A binder to this site on the Kosakonia DUF3085 domain-containing protein must cover nonpolar patches on a set of β-strands while accommodating the acidic loops around them. The binder here is a nanobody, and residues are numbered sequentially along each chain. Every structure and binding outcome comes from computation rather than measurement.

Target sequence: MFGKKTFTAVCVKRLNEDEVLTLGVGDDAHDPQHFFIIGRFDEDDLAIDECIGFQSDDTAYELAAAIEAVTLSVDTLTIRLNEAAAHQAGYREYCAKISAVQNSGELKTALLELFAGSKVRLQL

Starting nanobody: QLQLVESGGGLVQAGGSMRLSCAASRNLFFYDRGWHRQAPGKQRELVAKIGYKSTEYADSVKGRFTISRDNTKNTVYLQMNSLKVEDTAVYYCAAESGVFGLRYWGQGTQVTVSS

Modelled complex:
Amino acid sequence: MFGKKTFTAVCVKRLNEDEVLTLGVGDDAHDPQHFFIIGRFDEDDLAIDECIGFQSDDTAYELAAAIEAVTLSVDTLTIRLNEAAAHQAGYREYCAKISAVQNSGELKTALLELFAGSKVRLQL
Amino acid sequence: QLQLVESGGGLVQAGGSMRLSCAASRNLFFYDRGWHRQAPGKQRELVAKIGYKSTEYADSVKGRFTISRDNTKNTVYLQMNSLKVEDTAVYYCAAESGVFGLRYWGQGTQVTVSS
């Protein structure tokens, strides 16, 4: 159906601002050509996964409840989208090569915070 | 492609009110939205910004301007009250992603305050 988009990341950025947690992974620190962003807020009235958004250079906006699984290895971070989100983004998976990222060790902690209480499958 | 479209500008008498609107072509839940303005010969300056739970205003407009957000219409508003001649400018709406500093601008709408 939909394929995989792979890019080499040079930065991982993490923000906790205005009660929103945000993780950005991109091929440049300031003007990325390829990137994805995962954000989370907390609302008592919403299911946790509805409070988690995915955005990439292919969407130009966030997709709620879009992520099906996350796999972190020593050299890659892979975000697998559900079928509905894949239709909008054009890819089933985003695979960031992270071996060149100096702060990649922060990823496990950031992902655990972003997906706390979520139904998303994490393989960290 | 993300597009931001301003509307509501025009001519108004000093002391009057005006409401600007900025519609986005897509949902922008995680973006800060805002208004900047640029008067002739001056640098573009922040007027108001609205995030998820916060607002910020330039000192020159506090108490007179109110920014608000309607996420069901992907639209941000700027209510401008007690307008002064020095509020005359082109007003630009903006959307900004804080994690990478990505910023998108509308084309601008002219606001002219006559004495």

Initially, binder Phe30 in CDR1 lies against target Val20 and Phe41, CDR2 meets target Asp18, Glu19 and Glu43, and CDR3 covers the strands around target Ile37. Each variant is compared with the parent sequence, meaning the best design at that point.

The Val99→Ile variant's predicted grip is about as tight as before. The longer CDR3 side chain adds target Leu15 and Leu23 to its contacts, and its backbone hydrogen-bonds to target Lys13. These additions bring no evident benefit, and valine stays.

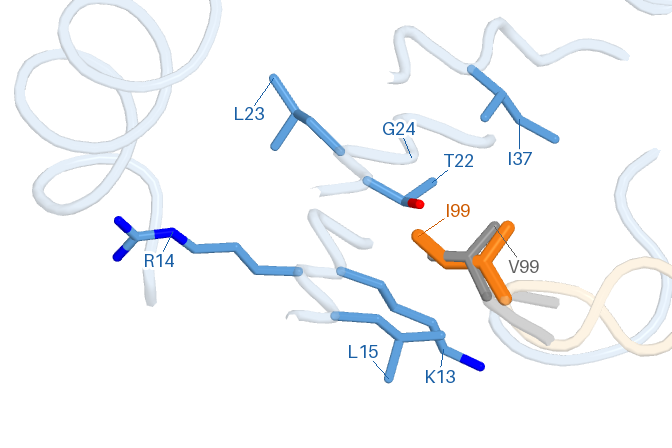
Val99→Ile is shown near target Lys13, Leu15 and Leu23, with the old side chain gray, the new one orange and target residues blue. In every panel, a dashed line is a polar contact in that particular model; the text counts only contacts that most of the models share.

For Phe100→Ile, predicted binding is weakened relative to the parent sequence. The CDR3 ring spans a broad patch including target Cys11, Gly24, Pro32, Phe35 and Ile37. A smaller, branched side chain probably cannot cover it, although the variant cannot be placed reliably.

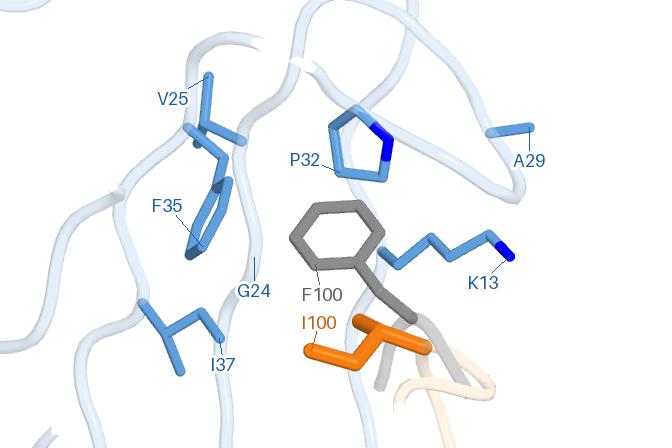
Phe100→Ile is overlaid on the earlier pose beside target Pro32, Phe35 and Ile37.

Here Tyr52→Ser is examined, and modelled binding is diminished. This CDR2 tyrosine rests on target Val20 and Phe41 and hydrogen-bonds to target Glu43. Serine is presumably too short to do both, but its contacts are uncertain.

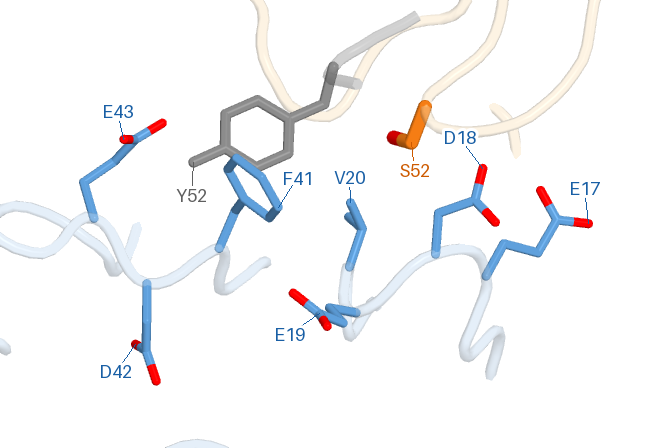
Tyr52→Ser is shown with target Val20, Phe41 and Glu43.

The Phe29→Tyr + Gly51→Ser + Lys53→Glu variant has a looser predicted grip. In the parent sequence, binder Phe29 contacts target Glu62, Gly51 grazes target Asp18, and Lys53 forms a salt bridge with target Glu19. Charge reversal beside that acidic loop may be costly, but no dependable pose emerges and no replacement is isolated.

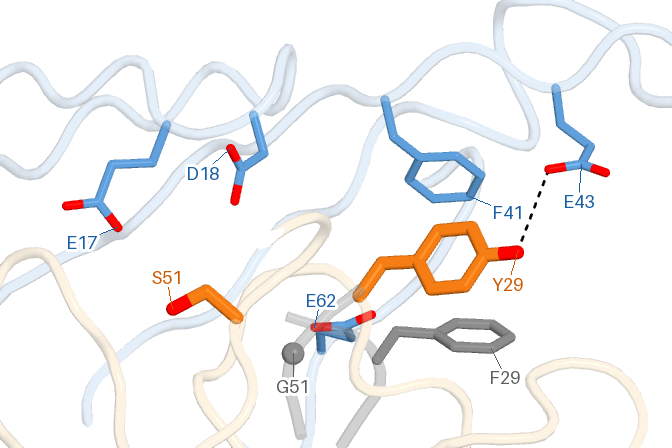
Phe29→Tyr + Gly51→Ser is shown with target Asp18, Phe41 and Glu62.

With Tyr52→Arg, computed binding is weakened. Arginine might seem suited to the nearby target carboxylates, yet the result suggests that charge cannot substitute for tyrosine's ring and hydroxyl. Its placement is unresolved.

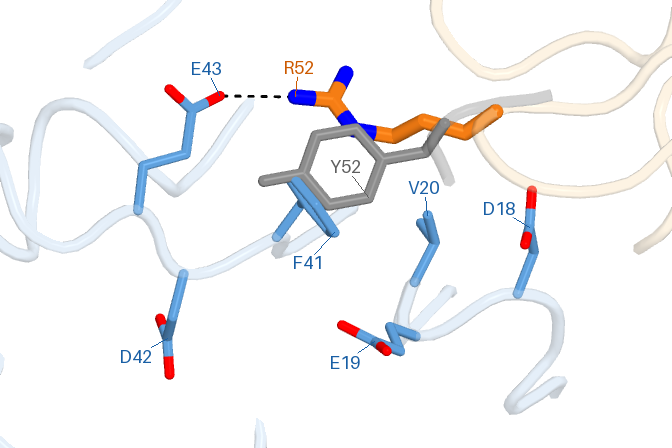
Tyr52→Arg is shown with target Asp18, Glu19 and Glu43.

Here Phe30→Leu + Tyr52→Ser + Ser97→Leu is examined, and predicted binding is diminished. Two binder rings that contact target Val20 and Phe41 are removed, while binder position 97, previously just brushing target Ile37, grows. The new geometry is uncertain, and Tyr52→Ser, unfavorable alone, could suffice to explain the loss.

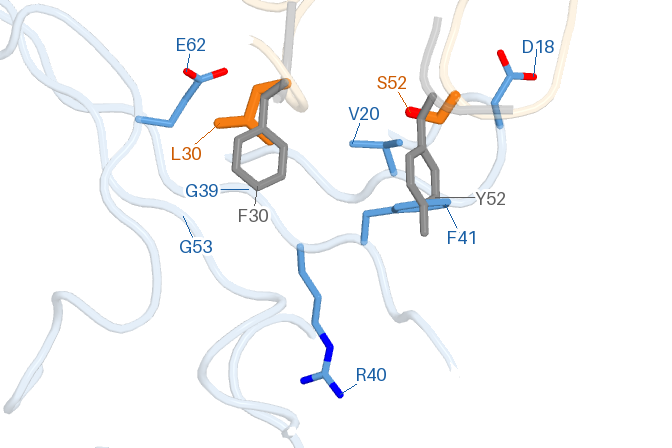
Phe30→Leu + Tyr52→Ser is shown with target Val20, Gly39 and Phe41.

The Arg26→Met + Phe29→Arg + Val99→Ile variant's predicted grip is tighter, and it becomes the parent sequence. Binder Met26 keeps the contact with target Tyr61, Arg29 now leans on target Phe41, and Ile99 reaches target Leu15. Binder Phe30 also gains target Ile52. Since Val99→Ile alone is neutral, the CDR1 replacements or the combination probably matter, perhaps because arginine suits the acidic surroundings of position 29.

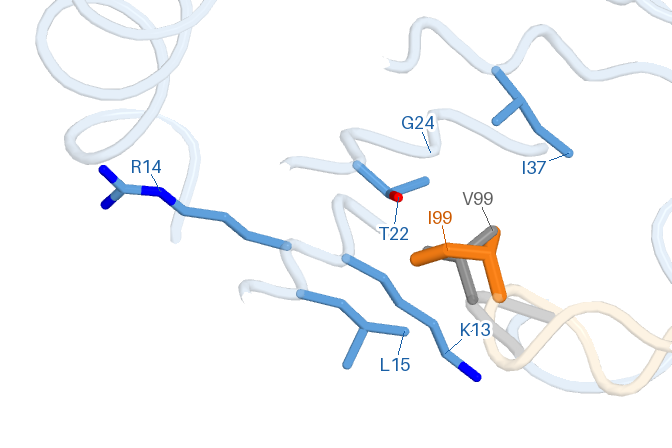
Val99→Ile is shown with target Lys13, Leu15, Thr22 and Ile37.

For Gly98→Pro, modelled binding is improved, and the replacement is carried forward. Either residue only skims target Leu15, so local contacts do not explain the gain, although binder Asn27 newly meets target Glu62. Proline may stiffen CDR3 in a suitable conformation.

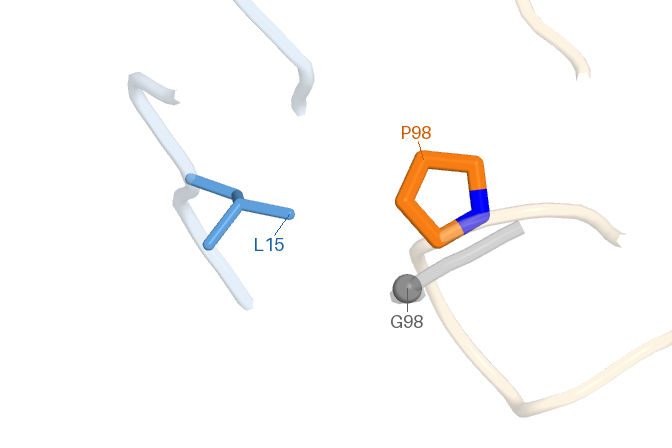
Gly98→Pro is shown beside target Leu15.

Here Tyr104→Asn is examined, and computed binding is diminished. The CDR3 tyrosine lies against target Ala60, whereas asparagine finds no lasting partner, suggesting that this contact needs a larger side chain. Binder Arg29 also loses a hydrogen bond to the target Glu50 backbone.

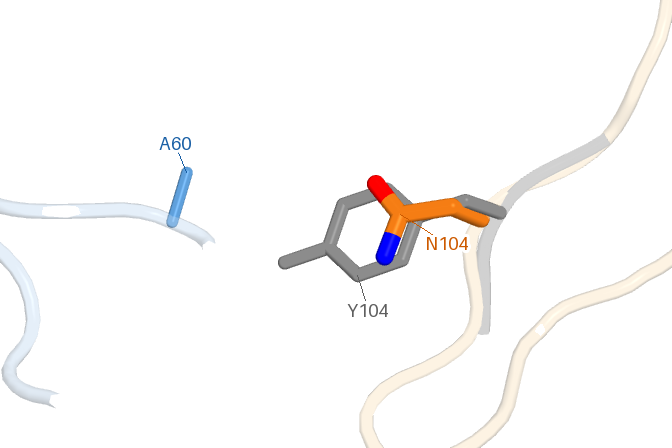
Tyr104→Asn is shown beside target Ala60.

The Tyr52→Ile variant's predicted grip is far looser. Isoleucine still touches target Val20 and Phe41 but loses the hydrogen bonds to target Asp18, Glu43 and the Asp42 backbone. Nonpolar contact alone appears insufficient, even with a new salt bridge from binder Arg29 to target Glu43.

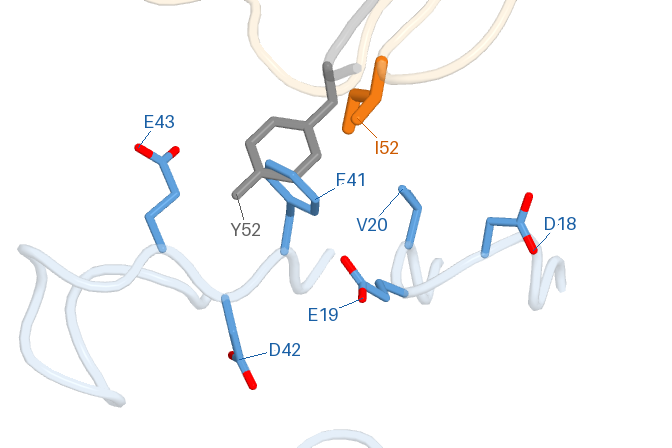
Tyr52→Ile is shown with target Val20, Phe41, Asp42 and Glu43.

With Leu102→Arg, modelled binding is greatly weakened. This CDR3 position trades contact with target Phe35 for a salt bridge to target Asp31 and a hydrogen bond to the target Pro32 backbone. These polar gains apparently fail to repay the lost hydrophobic packing.

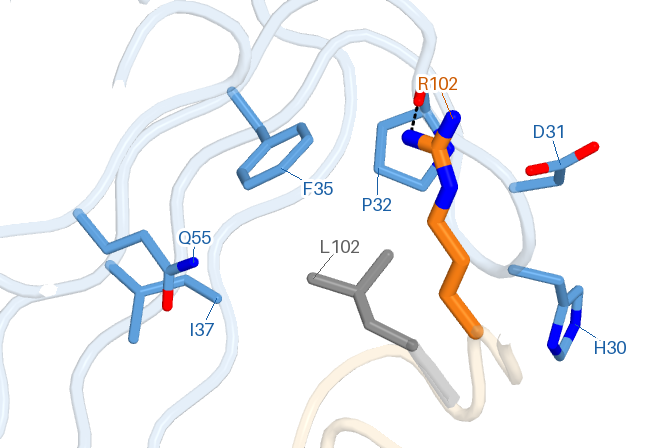
Leu102→Arg is shown with target Asp31, Pro32 and Phe35.

Here Arg29→Asn + Phe30→Thr + Tyr52→Asn is examined, and predicted binding is sharply diminished. Binder Asn29 lacks arginine's salt bridge to target Glu62, Thr30 falls short of target Ile52 and Gly53, and Asn52 gives up target Phe41 and Glu43. The smaller residues form new hydrogen bonds that seemingly cannot compensate, though the blame cannot be apportioned.

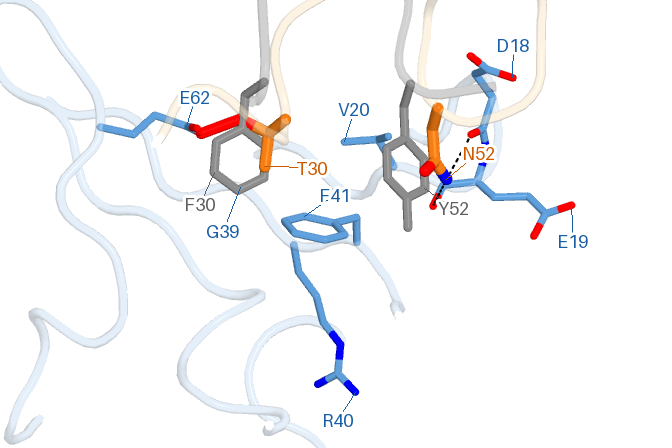
Phe30→Thr + Tyr52→Asn is shown with target Asp18, Val20, Phe41 and Glu62.

The Met26→Leu + Asn27→Gln + Phe30→His variant has a far looser computed grip. Binder Leu26 retains target Tyr61, but Gln27 largely withdraws from target Glu62. Binder His30 hydrogen-bonds to that glutamate while losing target Arg40, Ile52 and Gly53. A polar ring may suit this patch poorly, although its effect is not isolated.

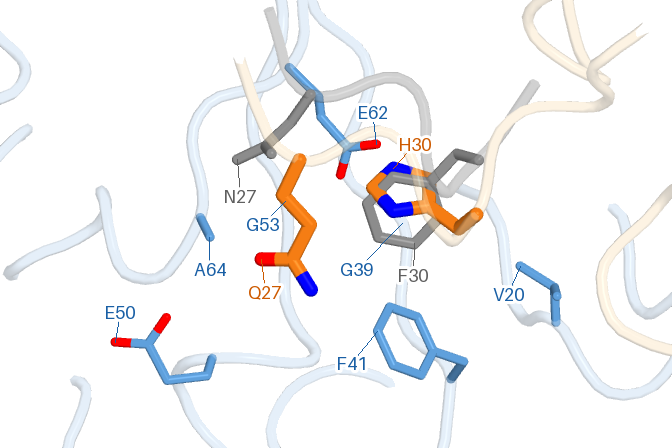
Asn27→Gln + Phe30→His is shown with target Phe41, Gly53 and Glu62.

For Gly101→Lys, predicted binding is improved, and the variant becomes the parent sequence. Glycine has no persistent target contact, whereas the lysine backbone hydrogen-bonds to the backbone of target His30. Neighboring binder Ile99 and Phe100 also gain contacts, so the benefit may reflect better seating of CDR3 as much as added charge.

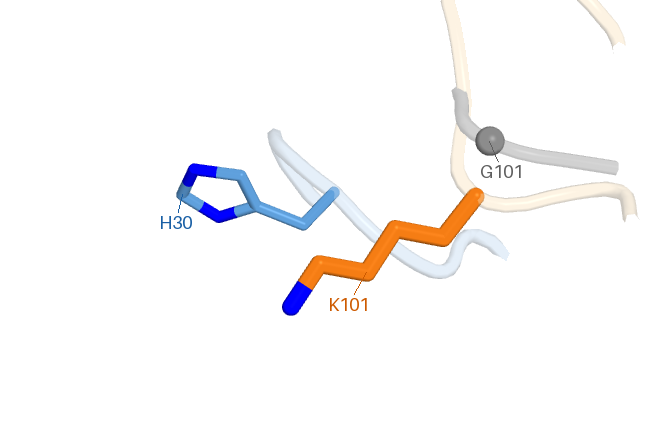
Gly101→Lys is shown beside target His30.

Here Tyr52→Leu is examined, and modelled binding is greatly diminished. Like isoleucine, leucine keeps target Val20 and Phe41 but forfeits the hydrogen bonds to target Asp18, Asp42 and Glu43. This position again appears to need both bulk and polar reach.

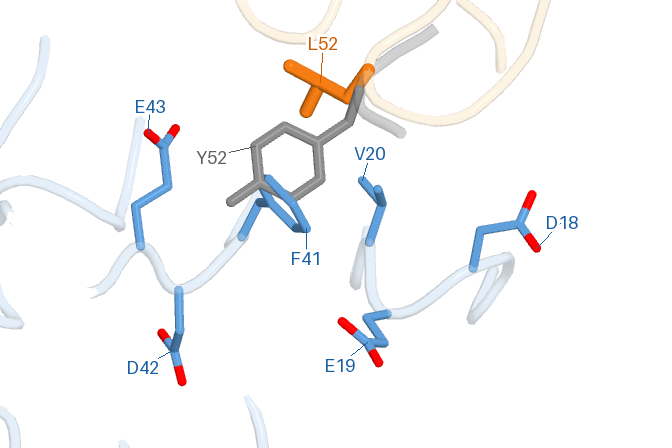
Tyr52→Leu is shown with target Val20, Phe41, Asp42 and Glu43.

The Tyr31→Asp variant's predicted grip is tighter, and the replacement is kept. The CDR1 tyrosine touches and hydrogen-bonds to target Gln55, which aspartate scarcely reaches, so direct contacts do not account for the gain. Binder Leu28 and Tyr104 pick up target Tyr61 and Ala60, respectively, perhaps because removing the ring lets the loops settle.

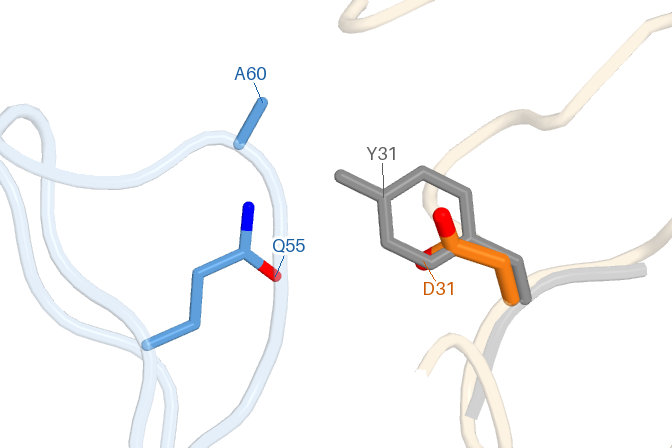
Tyr31→Asp is shown with target Gln55 and Ala60.

The best design overall carries Arg26→Met + Phe29→Arg + Tyr31→Asp + Gly98→Pro + Val99→Ile + Gly101→Lys. Its interface is modelled with confidence, and its predicted binding is far better than that of the starting nanobody.

Final nanobody: QLQLVESGGGLVQAGGSMRLSCAASMNLRFDDRGWHRQAPGKQRELVAKIGYKSTEYADSVKGRFTISRDNTKNTVYLQMNSLKVEDTAVYYCAAESPIFKLRYWGQGTQVTVSS

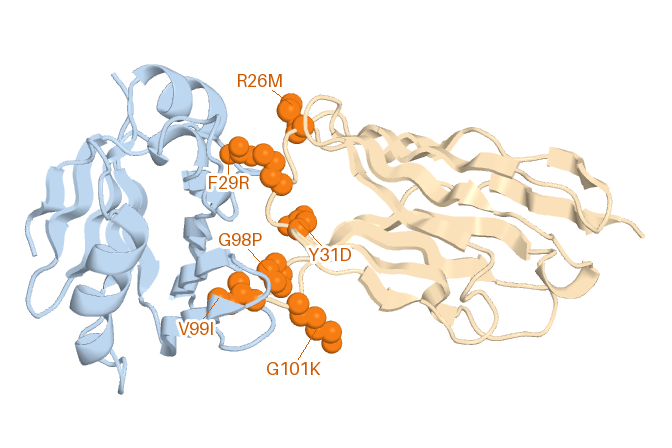
The final complex is shown with the target pale blue, the binder pale orange and side chains that differ from the start as orange spheres.

The predictions favor a binder that lays aromatic rings across this target's strands: Phe30 against target Val20 and Phe41, Phe100 against target Phe35 and Ile37, and Tyr52 where packing and hydrogen bonding to the acidic loops are both available. The evidence is strongest for Tyr52, while that for Phe30 comes only from combined replacements. Binder Leu102 and Tyr104 supply further packing against target Phe35 and Ala60.

Around these anchors, the predictions favor binder Pro98, Lys101 and Asp31, which may act largely through loop positioning, and the combination of Met26, Arg29 and Ile99, with the arginine paired to target Glu62. They disfavor replacing the anchoring rings with aliphatic or small polar side chains, exchanging the packing of binder Leu102 for a salt bridge and, less certainly, placing an acid at binder position 53 beside target Glu19.